# Tuning an antibody Fv against a DUF3343 protein

The target is a DUF3343 domain-containing protein from Eubacteriales.

Target sequence: MRRVMIVCRSQTEALRCARLLQGAGIRGVLRKPPRDKRDNSCAWGVRIQSGDLSEAQRRMSEKNFAPARVYEFDDPDEGGQK

Starting Fv, with its heavy chain (HC) and light chain (LC) each numbered sequentially: VH: EVQLVESGGGLVQPGGSLRLSCAASGYTFTSSIIHWVRQAPGKGLEWIGGIDPKDGKTIFSPKFKGRFTISADTSKNTAYLQMNSLRAEDTAVYYCARQYDNEGFSYWGQGTLVTVSS VL: DIQMTQSPSSLSASVGDRVTITCRASSSINVVSLHWYQQKPGKAPKLLIYSNFLLFSGVPSRFSGSRSGTDFTLTISSLQPEDFATYYCQQSSSGVTFGQGTKVEIK

The two are predicted to dock like this:
């Protein structure tokens, strides 16, 4: 399944992101993103469906929320996380 | 549609063994952890353990470690709970539940009743 | 080993009431791993809230979660007839532990 990771700088920031997206009807899941040298060691992400990306970006802009990174990925092998 | 179906419950004598099955459909089986949870009549939920079908690794509540084992067959999209040395206090409805990522136990089966009596 | 102590064990309320249920963790847990379930008699539990703040699919907005330290609270802002059920908290930060449950009954 095609998904989007919204990378935030901390778990607190990711939770704020997930809650503002929920207010727009977008369901997100908090998770540690795959390790990446571009990211803070404390980084957390909000995973959403790829079909929600445009509305998520609009909502984040409306709420003046700027994530660290946003990227799409295929999720055929995302099983096994806890 | 995500669906989990337990089977294999029934009546068993104390000291006996029973294997429960959890047949999964509607998602990629190796994407999620399968958990077993039981509920004795009139009582609360009790976690038994879980398995990651991708690598077969299990975690158990300390209470059940040693008497119960959990396995999965990825060719059949099925998880199993093997229960040994059964006692009257093991009488309960047994559920399997899917955990995908940090969503909690988002999908549950209907449960299968296990009755342990002399 | 993290215990989840849920209170009250039961309560009676009228339709339209604000209902609160508290779950206390015996040690610090990651809020991402704190979840709430609803169970009606003869049915499997149903996920309501994951990560203490996020509503699962199809869950009405009258349900909400909050946190103060190791105390987690489920709130139903205006109780509806379909909300009479037993509610469980769950941690999955270290193993999995459920609270004992809170039965919500009609007054």
């Amino acid at each position: 399944m095609r998904r989007v990771m919204i990378v935030c700088r901390s778990q607190t920031e990711a939770l704020r992101c997930a809650r503002l997206l929920q207010g727009a009807g977008i369901r997100g899941v908090l998770r540690k993103p795959p390790r990446d040298k571009r990211d803070n060691s404390c980084a957390w992400g909000v995973r959403i469906q790829s079909g929600d990306l445009s509305e998520a970006q609009r909502r984040m802009s409306e709420k003046n929320f700027a994530p660290a990174r946003v990227y799409e990925f295929d999720d055929p092998d995302e099983g096994g996380q806890k | 549609e995500v669906q989990l179906v337990e089977s294999g419950g029934g009546l068993v004598q104390p000291g006996g063994s029973l294997r429960l099955s959890c047949a999964a459909s509607g998602y990629t089986f190796t994407s999620s952890i399968i958990h077993w949870v039981r509920q004795a009549p009139g009582k609360g939920l009790e976690w038994i353990g879980g398995i990651d079908p991708k690598d077969g690794k299990t975690i158990f509540s300390p209470k059940f470690k040693g008497r119960f084992t959990i396995s999965a067959d990825t060719s059949k999209n099925t998880a199993y709970l093997q229960m040994n040395s059964l006692r009257a206090e093991d009488t309960a409805v047994y559920y399997c539940a899917r955990q995908y990522d940090n969503e909690g136990f988002s999908y549950w089966g209907q449960g299968t009743l296990v009755t342990v009596s002399s | 080993d993290i215990q989840m102590t849920q209170s009250p064990s039961s309560l009676s309320a009228s339709v339209g009431d604000r209902v609160t249920i508290t779950c206390r963790a015996s040690s610090s847990i990651n809020v991402v791993s704190l979840h709430w379930y609803q169970q009606k008699p003869g049915k499997a539990p149903k996920l309501l809230i994951y990560s203490n703040f996020l509503l699962f699919s199809g869950v009405p907005s009258r349900f909400s979660g909050s946190r103060s330290g190791t105390d987690f609270t489920l709130t139903i802002s205006s109780l509806q007839p379909e909300d009479f059920a037993t509610y469980y908290c769950q941690q999955s930060s270290s193993g999995v532990t459920f609270g004992q449950g809170t039965k919500v009954e009609i007054k």

None of these antibodies has been made or assayed, so every structure and binding effect is a prediction.

## 1. LC S93Y

The starting Fv serves as the first baseline. LC S93, in CDR-L3, has no lasting contact with the target. Replacing it with tyrosine is predicted to be deleterious, and the mutation is dropped. The new ring finds no steady partner either, so the contacts do not explain the loss.

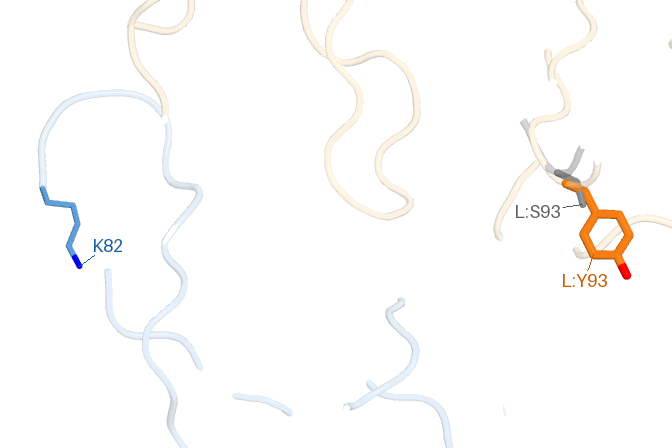
LC S93Y is shown with target K82, with the old side chain in gray, the new one in orange and the target in blue. Only one of the repeated predictions is pictured each time, with dashes for its possible hydrogen bonds; the text counts only contacts that most of the models share.

## 2. LC F53I

In CDR-L2, LC F53 rests against L15 and R19 of a target helix, and its backbone hydrogen-bonds to target Q22. Isoleucine here is predicted to be deleterious, so phenylalanine stays. LC I53 still meets target L15 and R19, but the hydrogen bond is gone. A β-branched side chain may seat the loop less well than a flat ring does.

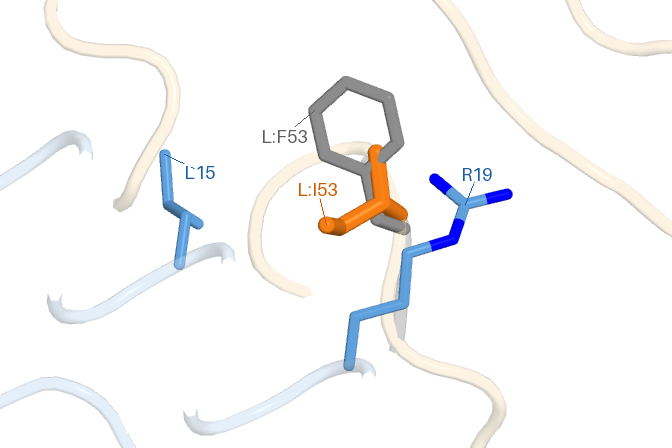
LC F53I appears beside target L15 and R19.

## 3. HC S31M + HC Y100R + LC L54Y

HC S31, in CDR-H1, has no regular partner. HC Y100, in CDR-H3, lies against target R3 and R47 and hydrogen-bonds to them and to target D75, while LC L54, in CDR-L2, touches target A18.

The combination is predicted to be strongly deleterious and is discarded. No reliable bound arrangement emerges. Arginine at HC 100 could be repelled by the target's arginines, but this design cannot separate that effect from those of the other mutations.

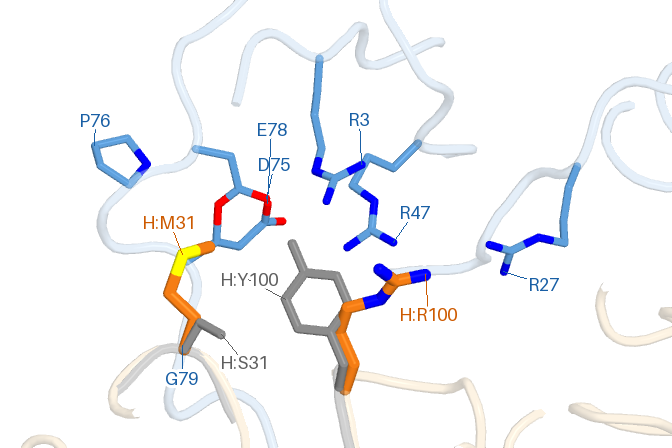
HC Y100R and HC S31M are overlaid on the baseline complex, with target residues including R3, R47, D75 and P76.

## 4. HC N102D

HC N102, in CDR-H3, hydrogen-bonds to the backbone of target L30, a strand residue. Aspartate is predicted to be strongly deleterious, and asparagine is retained. The complex can no longer be modelled with confidence. Since the two side chains are nearly the same size, chemistry is the likely cause: aspartate cannot donate a hydrogen bond as the amide can, and its charge is costly to bury.

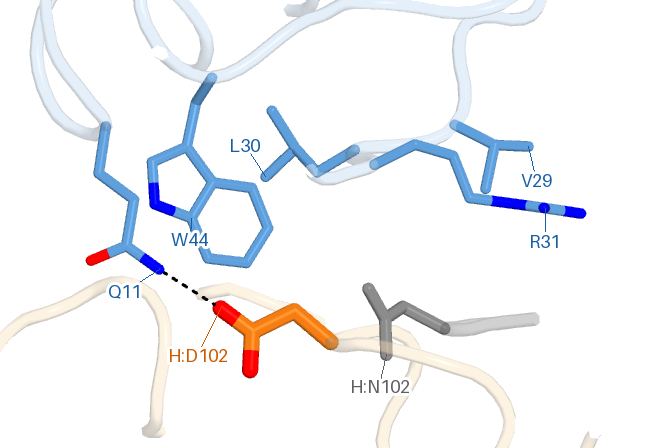
HC N102D is drawn with target Q11, V29, L30, R31 and W44.

## 5. HC T28M + LC L54F + LC S92R

HC T28, in CDR-H1, grazes target P76. LC L54 sits against target A18, and LC S92, in CDR-L3, makes no consistent contact. Together the mutations are predicted to be neutral, which leaves the baseline unchanged.

LC F54 spreads over target L15, A18, R19, Q22 and L30, whereas HC M28 only brushes target D77 and LC R92 remains unengaged. LC V31 gains packing with target L15, but LC L55 loses its packing with target Q22. The site seems to accommodate a nonpolar ring, although broader contact brings no net gain in this combination.

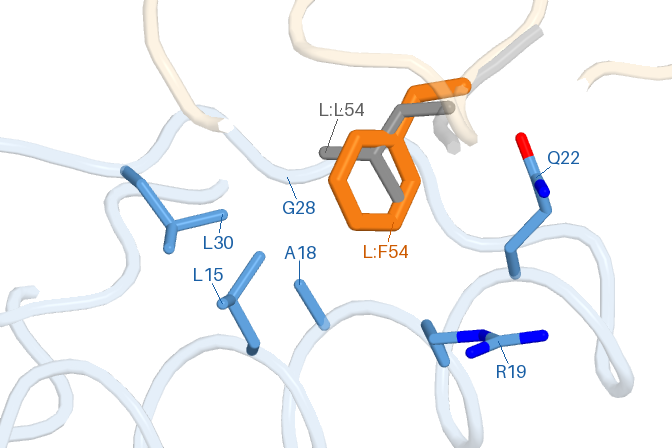
LC L54F is shown among target L15, A18, R19, Q22, G28 and L30.

## 6. LC L54I + LC S92F + LC G95N

Of these residues, only LC L54 has a steady partner, target A18; LC S92 and LC G95 lie in CDR-L3. The predicted effect is strongly deleterious, and the set is rejected.

LC I54 makes only glancing contact with target A18, Q22, R27, G28 and L30, and neither CDR-L3 replacement engages. Added packing, by LC V31 with target L15 and LC F53 with target A18, does not compensate. Isoleucine may fit poorly, or losing glycine may strain CDR-L3.

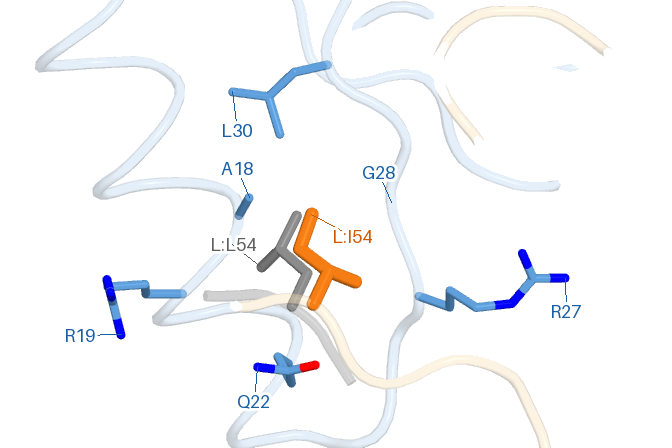
LC L54I appears with target A18, R19, Q22, R27, G28 and L30.

## 7. LC V31L

LC V31, in CDR-L1, just reaches target Q11. Lengthening it to leucine is predicted to be deleterious, so valine remains. Leucine merely exchanges that faint contact for one with target L15, and may suit the loop's shape less well.

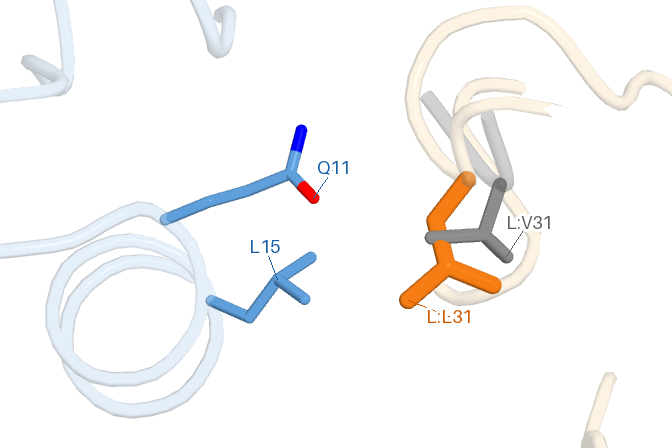
LC V31L is drawn beside target Q11 and L15.

## 8. HC T30I + LC Y50H + LC S57R

HC T30, in CDR-H1, has no persistent contact. The framework residue LC Y50 lies against target R27 and V29 and hydrogen-bonds to the backbone of target G28. LC S57, in CDR-L2, skims target R27. This set is predicted to be beneficial and becomes the baseline.

LC H50 keeps only the contact with target V29, HC I30 has no steady partner, and LC R57 still skims target R27. Elsewhere, LC V31, LC F53 and LC L54 gain packing with target L15, A18 and L30, respectively, while HC D101 loses it with target V29 and LC L55 with target Q22. The light chain may settle more snugly against the helix, but no single mutation can be credited.

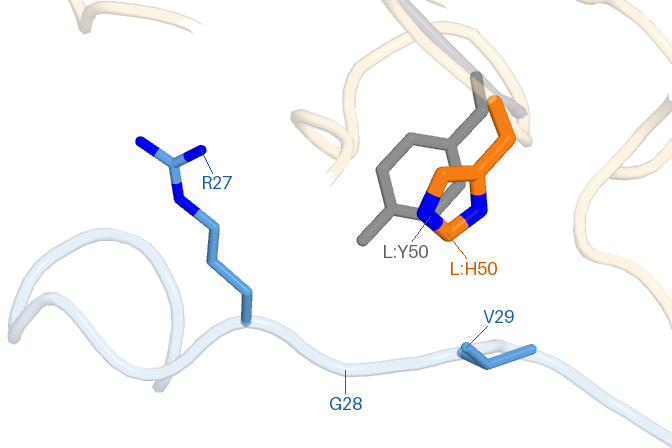
LC Y50H is shown with target R27, G28 and V29.

## 9. HC Y100Q + LC L54Y + LC R57P

In the new baseline, HC Y100 rests on target R47 and D77 and hydrogen-bonds to target D75. LC L54 contacts target A18 and L30, and LC R57 lightly touches target R27.

Changing all three is predicted to be strongly deleterious, and the baseline stands. The Fv's placement becomes too uncertain to assign contacts. Loss of the CDR-H3 ring, a hydroxyl in a nonpolar site and proline's constraint on CDR-L2 are all plausible contributors.

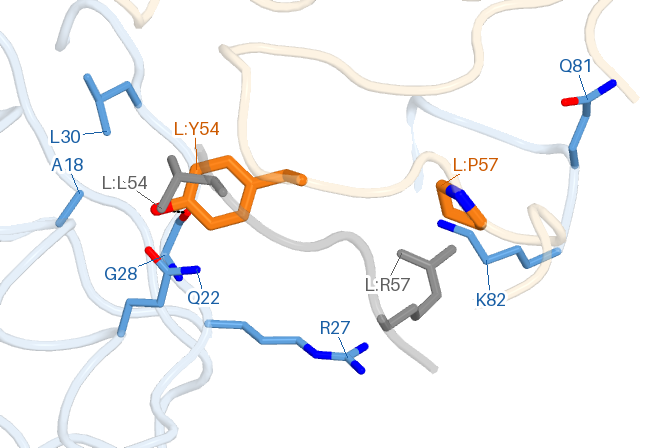
LC L54Y and LC R57P appear with target residues including A18, Q22, R27 and L30.

## 10. LC H50S

LC H50 leans on target V29. Shrinking it to serine is predicted to be strongly deleterious, so histidine is kept. LC S50 forms a hydrogen bond to target R27 but no longer covers target V29, and LC L55 loses its packing with target R27. A small polar side chain apparently cannot replace a ring over this hydrophobic strand residue.

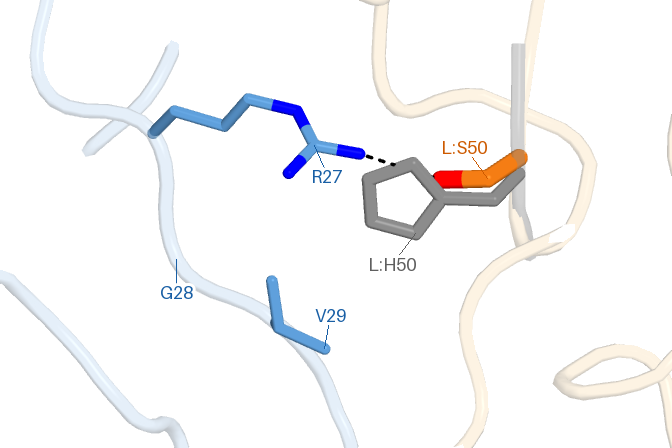
LC H50S is drawn with target R27, G28 and V29.

## 11. HC Y100W + HC N102D + LC N30D

Each original residue forms a hydrogen bond: HC Y100 to target D75, HC N102 to the backbone of target L30, and LC N30, in CDR-L1, to target Q11. HC Y100 also lies against target R47 and D77.

The design is predicted to be strongly deleterious and is set aside. It yields no dependable model of the complex. HC N102D was damaging alone in design 4 and could account for this result, so little can be concluded about the other two mutations.

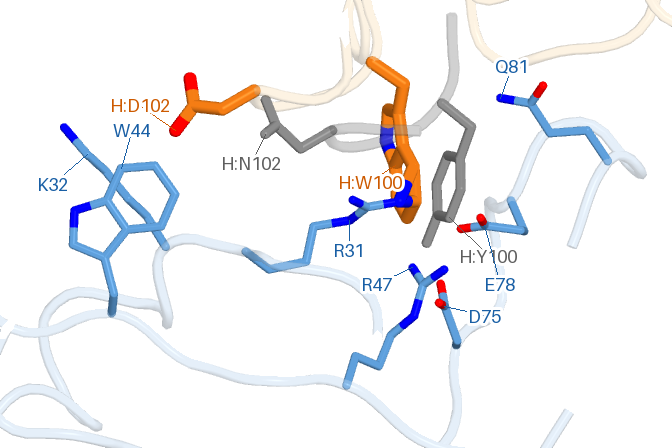
HC Y100W and HC N102D are shown with target residues including R31, W44, R47 and D75.

## 12. LC L54Q

LC L54 spans A18 on the target's helix and L30 on its strand. Glutamine is predicted to be strongly deleterious and is not adopted. No well-defined binding mode remains, probably because the amide would have to shed water to face nonpolar side chains that offer no hydrogen bonds in return.

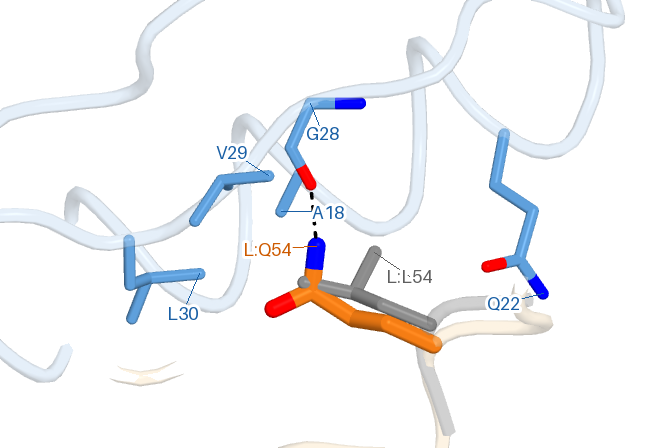
LC L54Q appears among target A18, Q22, G28, V29 and L30.

## 13. HC D101E + LC N52F + LC R57S

HC D101, in CDR-H3, lies against target R31 and forms salt bridges with target R31 and R47. LC N52, in CDR-L2, has no steady partner, and LC R57 grazes target R27. The mutations are jointly predicted to be beneficial and enter the baseline, returning LC 57 to serine.

HC E101 keeps its packing and salt bridge with target R31, though not the bridge to target R47. LC F52 brushes target L15 and R19, LC S57 grazes target R27, and LC V31 loses its packing with target L15. Glutamate's longer reach, the new ring or removal of a positive charge near target R27 could each help, but the contacts do not settle which.

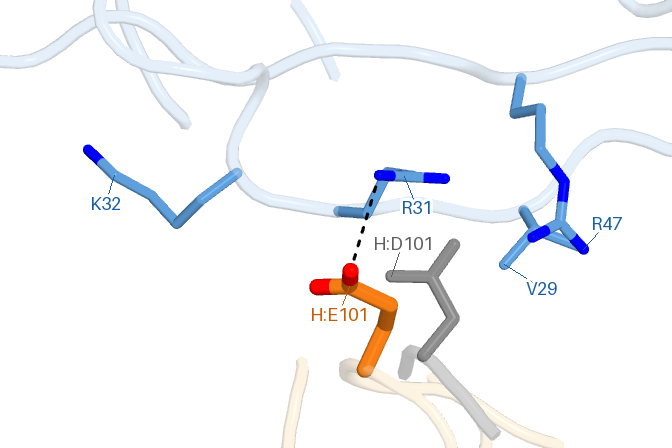
HC D101E is drawn with target V29, R31, K32 and R47.

## 14. LC L54Y

LC L54 still contacts target A18 and L30. Tyrosine, now introduced alone, is predicted to be strongly deleterious, and leucine stays. The Fv cannot be placed reliably on the target, suggesting that this mutation could have sufficed to undermine designs 3 and 9. Because phenylalanine was tolerated within design 5, the hydroxyl is a likelier problem than the ring.

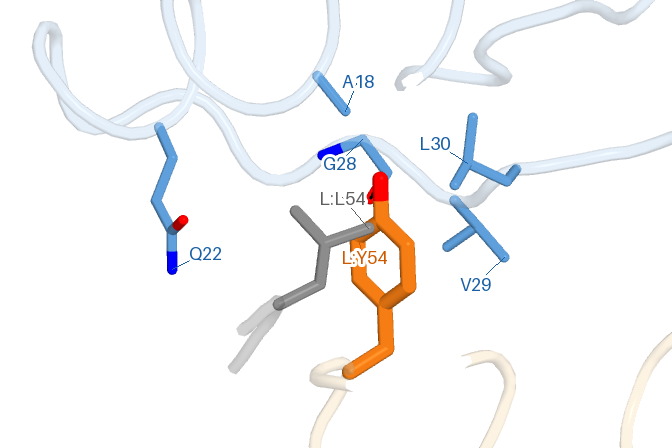
LC L54Y is shown among target A18, Q22, G28, V29 and L30.

## 15. LC H50Y

LC H50 rests on target V29. Restoring the original tyrosine is predicted to be beneficial, and the mutation joins the baseline.

LC Y50 again covers target R27 and V29 and hydrogen-bonds to the backbone of target G28. HC N102 regains its bond to the backbone of target L30. Meanwhile, LC L54 loses packing with target L30, and target R27 loses packing from LC L55 and a backbone hydrogen bond with LC F56. Tyrosine probably outperforms histidine and serine by combining a ring with a hydroxyl that reaches the target backbone. The gain in design 8 may therefore have come despite LC Y50H.

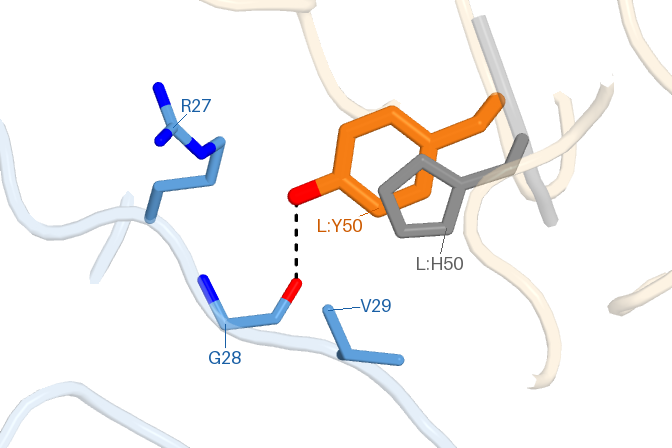
LC H50Y appears beside target R27, G28 and V29.

## The resulting Fv and what the target favors

The best design is design 15: VH: EVQLVESGGGLVQPGGSLRLSCAASGYTFISSIIHWVRQAPGKGLEWIGGIDPKDGKTIFSPKFKGRFTISADTSKNTAYLQMNSLRAEDTAVYYCARQYENEGFSYWGQGTLVTVSS VL: DIQMTQSPSSLSASVGDRVTITCRASSSINVVSLHWYQQKPGKAPKLLIYSFFLLFSGVPSRFSGSRSGTDFTLTISSLQPEDFATYYCQQSSSGVTFGQGTKVEIK

It differs from the start by HC T30I + HC D101E + LC N52F. The overall change is predicted to be strongly beneficial, and the interface is modelled with confidence, although none of these mutations was examined alone.

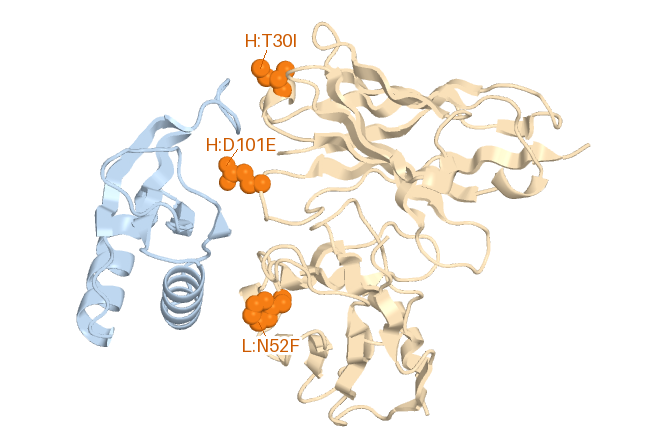
The whole final complex shows the target in pale blue, the Fv in pale orange and the side chains that differ from the start as orange spheres.

On the light chain, the predictions favor tyrosine at LC 50 over target R27 to V29, phenylalanine at LC 53 against the helix, and leucine at LC 54 beside target A18, where phenylalanine may also be tolerated. LC V32 adds nonpolar contact with target L30 and W44. Hydrogen bonds link LC N30 to target Q11, the LC L55 backbone to target Q22, and LC S57 to target R27.

On the heavy chain, they favor a neutral amide at HC 102 for the backbone of target L30. The best model also keeps HC Y100, bonded to target D75, though its replacements were tried only in combinations. Acidic side chains meet the target's arginines: HC E101 pairs with target R31 and, in this model, R47, and HC E103 also pairs with target R47. These glutamates lie near target D75 and E78, respectively, so further negative charge may be unwelcome. HC T28 and HC S31 hydrogen-bond to the target backbone at P76 and D77.

The predictions disfavor glutamine or tyrosine at LC 54, serine at LC 50, aspartate at HC 102, isoleucine at LC 53 and leucine at LC 31. They also give no support to enlarging CDR-L3 residues, since none of those tried gains a steady contact with the target.